# A minibinder against an FCP1 homology domain

The binder covered a mixed surface on an FCP1 homology domain-containing protein from Betaproteobacteria: an exposed strand edge, a neighbouring hydrophobic patch, and an acidic stretch surrounding a phenylalanine.

Target sequence: MHPILFLDYDGCLHPDDVYCVNGEPVFRTQGAQLFEHAELLAELLEPYPQLKIVLSTSWVRVFDFNRAKGYLPTTLQNRVIGTTYEFCDDAGEWFELSKFDQIMRYVQGHQIQSWLALDDDNNCWPEIFENNLICPYRRIGLGESRVRVELATKLEQLHQNVQ

Starting binder: MLSGEERARIRRRAQFEEVHAYVRRRLRELGLDKQVPEEKFERIYSRMPFKARDPLTILAMVLAVLAGRPDDVYFPLA

Predicted complex (target, then binder):
């Protein structure tokens, strides 16, 4: 039984200003870089070697799973065990699902007992699950110190609850 | 009474119907409506990021897919 971090990219690992241009991710924000906070995330997860990552980013649908995973540094890639989009072809109306709905399908389908989500979009997130969400300001992502402290705190709480 | 989650699903369904109606009208005007079965439209729509599901972007992607050039479409990732 592994604790899970559901990981979004845009607005979390870099500012939410990425476009698909000629089949490639193109960043528009001056002075920022794609995945600029990925190593910071790897550092925050270092104390928790049992924690696994499930990709909740739309990059999986746009570029496929292997390519989306491949943009992460190796230390994070090694934690990736799947994606919330594994159920997308099984659902007749996937377009109706919020990000939270997609995560909950994974949680229920894999019987996940301990999890957090890093996602800049809190739309449709139920109140009873707000403590599972770390929601950066989308223009900063993990560059925001408040969010890093929150993530570190919730990771430690998650670790203490796992026997 | 509808939960916030139920209202949001209704909102997303309404958005789909609005985009669908627009794209179908434009496809009929172009003589292309019969080349896009409902299943193909739904697959295209569902694969696009939430922020890229506006009528003009979806129409552009449908036309680009028909032309064999989906990479020609510029859209936000979200």
């Amino acid at each position: 039984m592994h604790p899970i971090l559901f990981l979004d990219y845009d607005g979390c690992l870099h500012p939410d200003d990425v476009y698909c241009v000629n089949g490639e991710p193109v960043f528009r924000t001056q002075g920022a870089q794609l995945f600029e906070h990925a190593e910071l995330l790897a550092e925050l997860l270092e104390p928790y070697p049992q924690l696994k990552i499930v990709l909740s980013t739309s990059w999986v649908r746009v570029f496929d799973f292997n390519r989306a995973k491949g943009y992460l540094p190796t230390t994070l890639q090694n934690r990736v065990i799947g994606t919330t989009y594994e159920f997308c072809d099984d659902a007749g109306e996937w377009f109706e699902l919020s990000k939270f709905d997609q995560i909950m399908r994974y949680v229920q389908g894999h019987q996940i007992q301990s999890w957090l989500a890093l996602d800049d979009d809190n739309n449709c997130w139920p109140e009873i699950f707000e403590n599972n969400l770390i929601c950066p300001y989308r223009r900063i992502g993990l560059g925001e110190s408040r969010v890093r402290v929150e993530l570190a705190t919730k990771l430690e709480q998650l670790h203490q609850n796992v026997q | 009474m509808l939960s916030g989650e139920e209202r949001a699903r209704i909102r997303r369904r309404a958005q789909f119907e609005e985009v669908h109606a627009y794209v179908r009208r434009r496809l009929r005007e172009l003589g292309l409506d019969k080349q896009v079965p409902e299943e193909k439209f739904e697959r295209i729509y569902s694969r696009m990021p939430f922020k890229a599901r506006d009528p003009l972007t979806i129409l552009a992607m449908v036309l680009a897919v028909l032309a064999g050039r989906p990479d020609d479409v510029y859209f936000p990732l979200a």

Each step was compared with the best design so far, called the parent sequence. All structures and outcomes were predicted, not measured, and real binding may differ.

## K51->F

K51->F was predicted to be very harmful. In a binder loop, the lysine had formed a salt bridge with target D16, despite lying near target R138. Phenylalanine could not pair with the acid, which may explain why no reliable complex emerged.

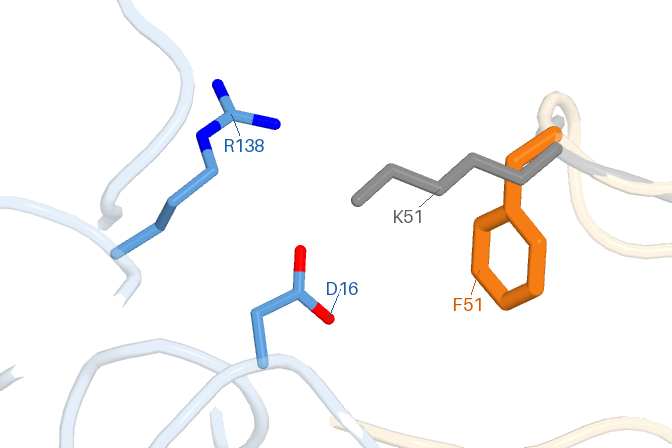
K51->F overlaid on the parent pose near target D16 and R138, with the old side chain gray, the new one orange and target residues blue. Only one of the repeated predictions is pictured each time, with dashes for its possible hydrogen bonds; the text counts only contacts that most of the models share.

## L77->M

Predicted affinity increased with L77->M, which was carried forward. This terminal-loop residue kept its backbone hydrogen bond to target V18 and its packing against V18, Y19, C20, W59, V62 and F63. It left target P25 and gained a backbone bond to S58. Flexible methionine may have fitted the hydrophobic patch more comfortably.

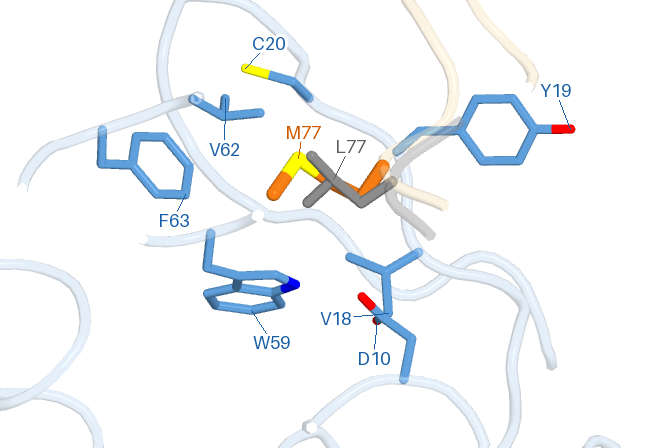
L77->M among target V18, W59, V62 and F63.

## R47->E

R47->E underperformed in silico. On helix 2, glutamate kept arginine's contact with target R61 and added a salt bridge to it. However, binder R43 now approached R61, and their repulsion may have offset the new pairing.

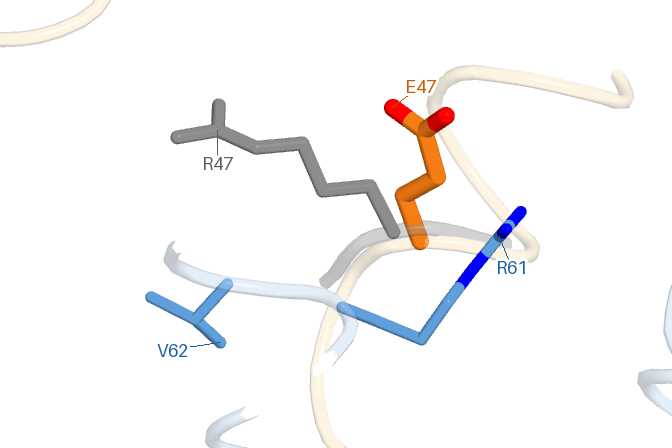
R47->E beside target R61 and V62.

## M77->T

M77->T brought a large predicted loss. The binder could no longer be placed with confidence. Short, polar threonine probably could not replace methionine's packing against target W59, V62 and F63.

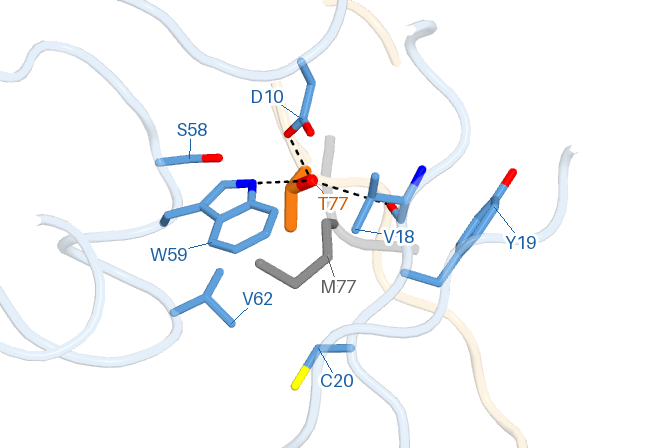
M77->T near target V18, W59 and V62.

## R9->E

Predicted affinity decreased sharply with R9->E. In the parent sequence, this helix 1 arginine only grazed target E96, L97 and D101, yet the variant had no dependable placement. Repulsion between glutamate and the acidic stretch was a plausible cause.

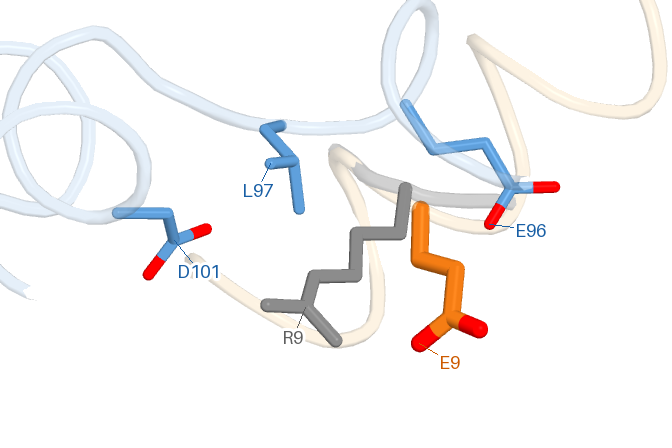
R9->E overlaid on the parent pose near target E96, L97 and D101.

## E5->Q + Y74->Q + A78->L

The modelled interface deteriorated with E5->Q + Y74->Q + A78->L. On helix 1, Q5 shed a like-charge encounter with target D101 and met F100 and P126. In the terminal loop, Q74 kept target V21 but lost Y19, position 78 shifted from target D10 to D16, and binder D71 lost target G23. No single change could be blamed.

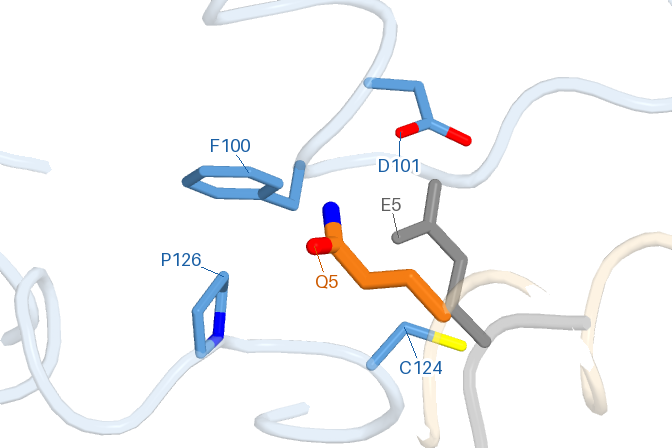
E5->Q near target F100, D101 and P126.

## R12->D + E42->I + F75->V

Together, R12->D + E42->I + F75->V were predicted to be severely harmful. Binder R12 had hydrogen-bonded to the backbone of target E96, binder F75 had lain against target C20 and V62, and E42 on helix 2 had made little contact. No convincing complex remained, possibly through charge repulsion, lost aromatic packing or both.

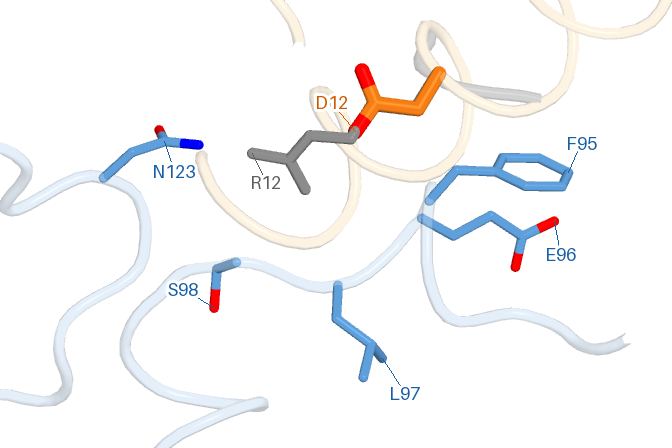
R12->D overlaid on the parent pose near target E96, L97 and S98.

## D71->G

D71->G produced a predicted loss. The loop aspartate had rested against target N22 and G23, which glycine scarcely reached. Removing the side chain may also have loosened the loop.

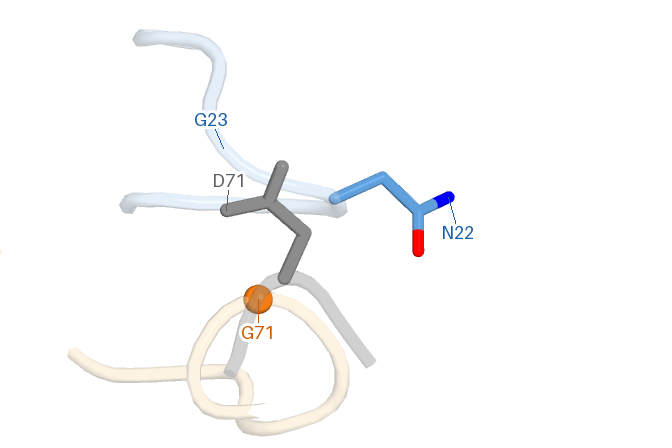
D71->G beside target N22 and G23.

## R9->K + M77->L + A78->N

The combination R9->K + M77->L + A78->N underperformed in silico. Binder K9 stayed positive but skimmed only target E96, while binder N78 lost alanine's packing against target D10. Leucine kept methionine's contacts, including the bond to target S58, and regained P25. These small differences identified no clear cause.

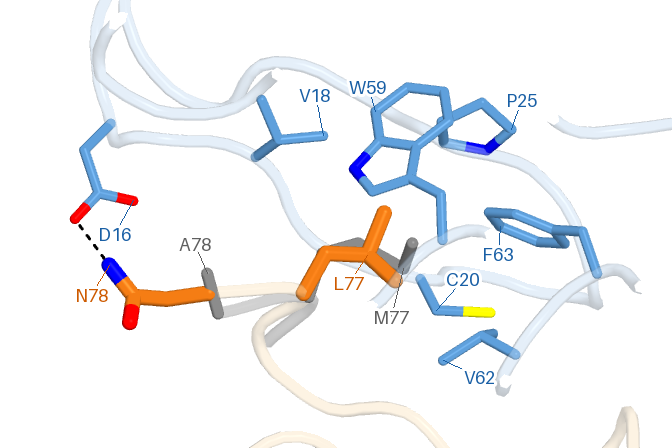
M77->L + A78->N near target D16, V18, P25 and W59.

## G4->V + R12->V + M77->W

A large predicted loss followed G4->V + R12->V + M77->W. The binder's placement became uncertain. Its G4, on helix 1, had lacked a stable contact, so the likelier causes were removal of arginine's bond to target E96 or crowding of the hydrophobic patch by tryptophan, though neither was isolated.

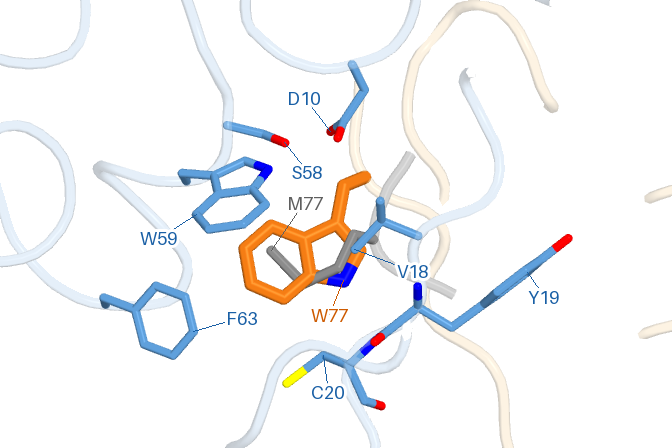
M77->W among target V18, C20, W59 and F63.

## M77->S

M77->S was predicted to be highly harmful. As with threonine, no trustworthy bound arrangement appeared. Serine could in principle have made the same backbone bond to target V18, suggesting that the position also needed a sizeable nonpolar side chain.

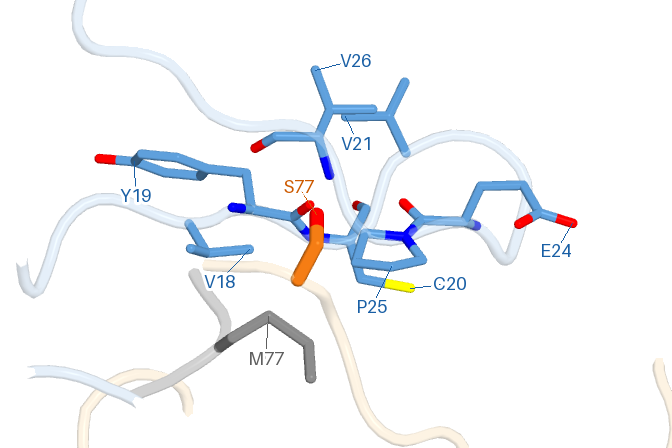
M77->S overlaid on the parent pose near target V18, Y19, C20 and P25.

## Y74->V

Y74->V outperformed the parent sequence in silico and was retained alongside M77. Like tyrosine, valine lay against target Y19 and V21, so the contacts did not explain the gain. Its branched side chain may have favored an extended backbone beside the target strand.

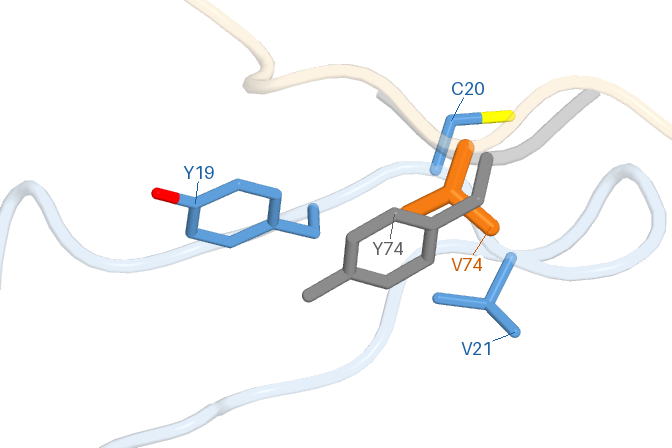
Y74->V beside target Y19, C20 and V21.

## E5->S

E5->S was predicted to be harmless, but offered no gain and was not kept. Serine removed a negative charge near target D101 while making only glancing contact with D101 and C124, suggesting that the repulsion had cost little.

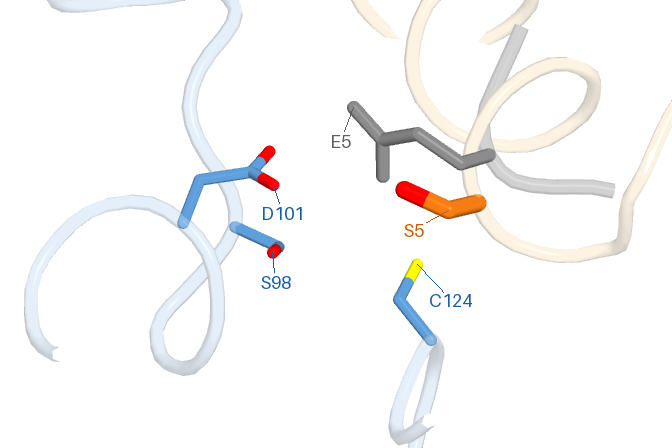
E5->S near target S98, D101 and C124.

## A8->V

Predicted affinity hardly moved with A8->V, which was set aside. The larger helix 1 residue reached target S98 and C124. Meanwhile, binder R12 moved its hydrogen bond from target E96 to L97 and lost its S98 contact and D101 salt bridge, perhaps cancelling any benefit.

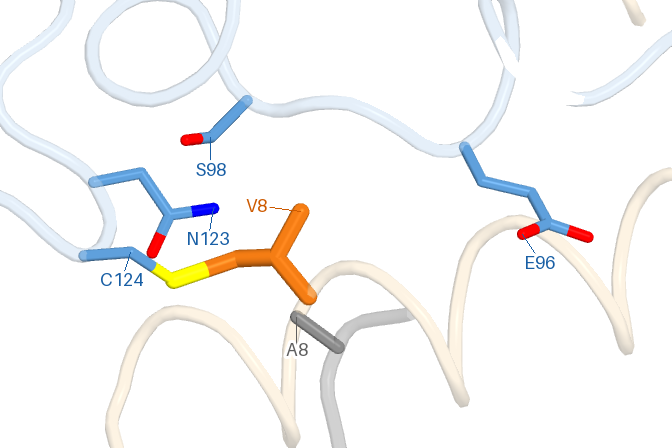
A8->V near target S98 and C124.

## S46->G

S46->G was neutral in silico and was not adopted. On helix 2, serine had brushed target R61 and F95. Glycine made a backbone hydrogen bond to that arginine, and binder E42 settled against target F95, without evident advantage.

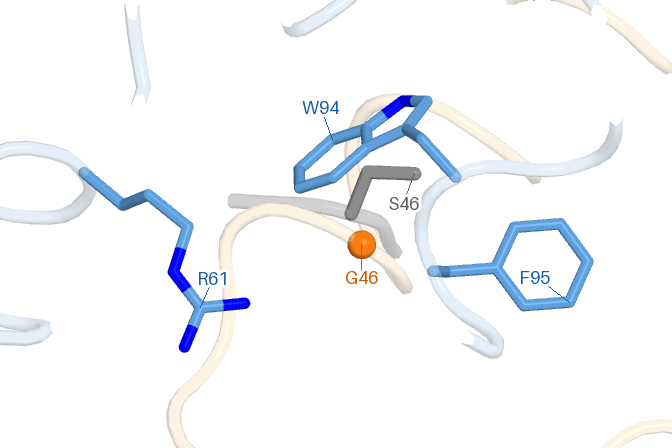
S46->G near target R61, W94 and F95.

## A78->D

A78->D was predicted to be harmless, leaving the parent sequence in place. The previously loose terminal residue hydrogen-bonded to target S58, and binder R47 paired with target D89. In a possible trade-off, binder R53 approached the like-charged target R61 and binder M77 lost target C20.

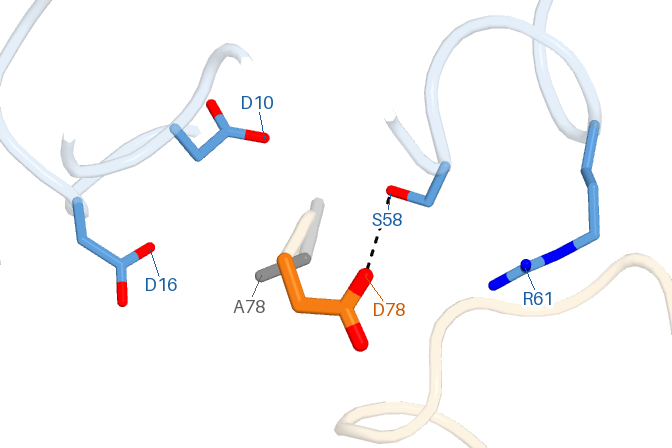
A78->D near target D10, D16, S58 and R61.

## S46->G + M77->L + A78->D

S46->G + M77->L + A78->D left predicted affinity about level and was not kept. Binder G46 made only light contact, while binder D78 bonded to target S58 and binder E42 met target F95. Leucine preserved the hydrophobic packing and added target P25, appearing tolerable in this combination.

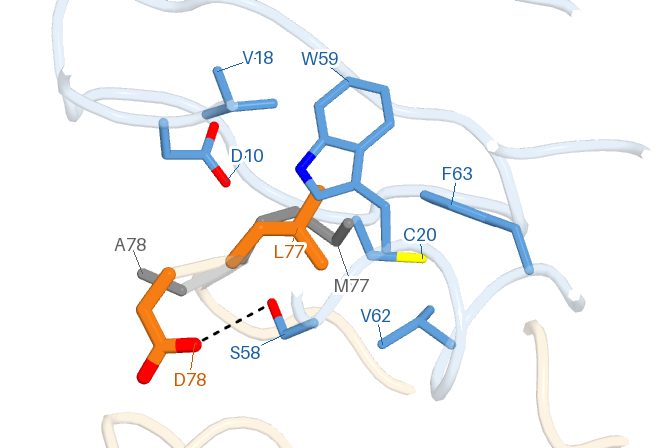
M77->L + A78->D near target V18, S58, W59 and F63.

## E5->S + S46->G + F50->Q

The modelled interface improved with E5->S + S46->G + F50->Q, and all three were retained. Binder S5 hydrogen-bonded to target D101, binder G46 remained peripheral, and loop residue Q50 gave up phenylalanine's contact with target K99. Binder E42 met target F95, while binder R12 shifted its hydrogen bond to target L97, losing S98 and D101. The first two changes had been neutral singly and F50->Q was never tried alone, so the gain could have come from that change or from the combination.

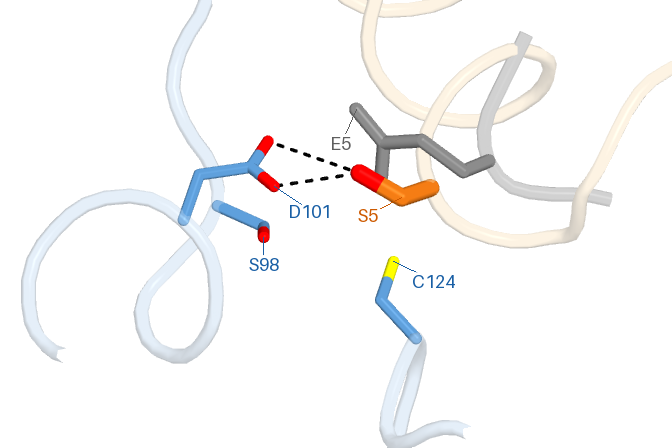
E5->S beside target S98, D101 and C124.

## What the predictions favored

The best design carried E5->S + S46->G + F50->Q + Y74->V + L77->M. It far outperformed the start in silico, with a confidently modelled interface.

Final binder: MLSGSERARIRRRAQFEEVHAYVRRRLRELGLDKQVPEEKFERIYGRMPQKARDPLTILAMVLAVLAGRPDDVVFPMA

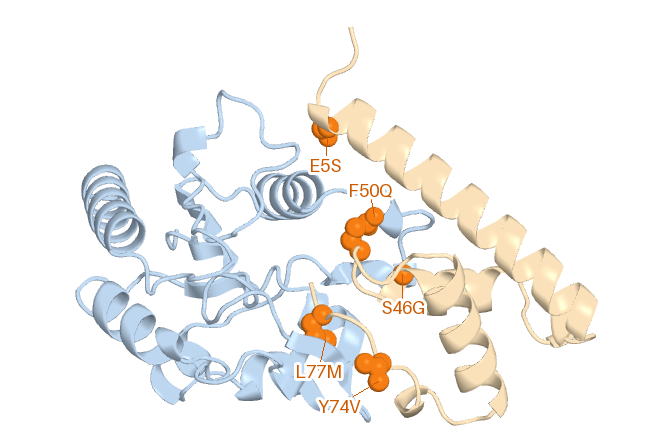
The final complex, with the target pale blue, the binder pale orange and side chains differing from the start as orange spheres.

Along the strand edge, the predictions favored backbone pairing of binder F75 and M77 with target C20 and V18. Position 77 did best with a long, flexible, nonpolar side chain against target W59, V62 and F63, with leucine the nearest alternative. Nearby, valine was preferred to tyrosine at binder position 74, and aspartate to glycine at 71.

Facing the target's acids, the favored binder residues were positive: R9, R12 and R13 toward the stretch around target E96, and K51 toward target D16. Binder F16, E42 and Y45 surrounded target F95, although their individual contributions went untested.

The predictions argued most strongly against small polar residues at binder position 77, an acid at 9 and phenylalanine in place of K51. Combinations that removed binder R12 also fared badly. Extra hydrogen bonds or salt bridges at the margins were not enough on their own to raise predicted affinity.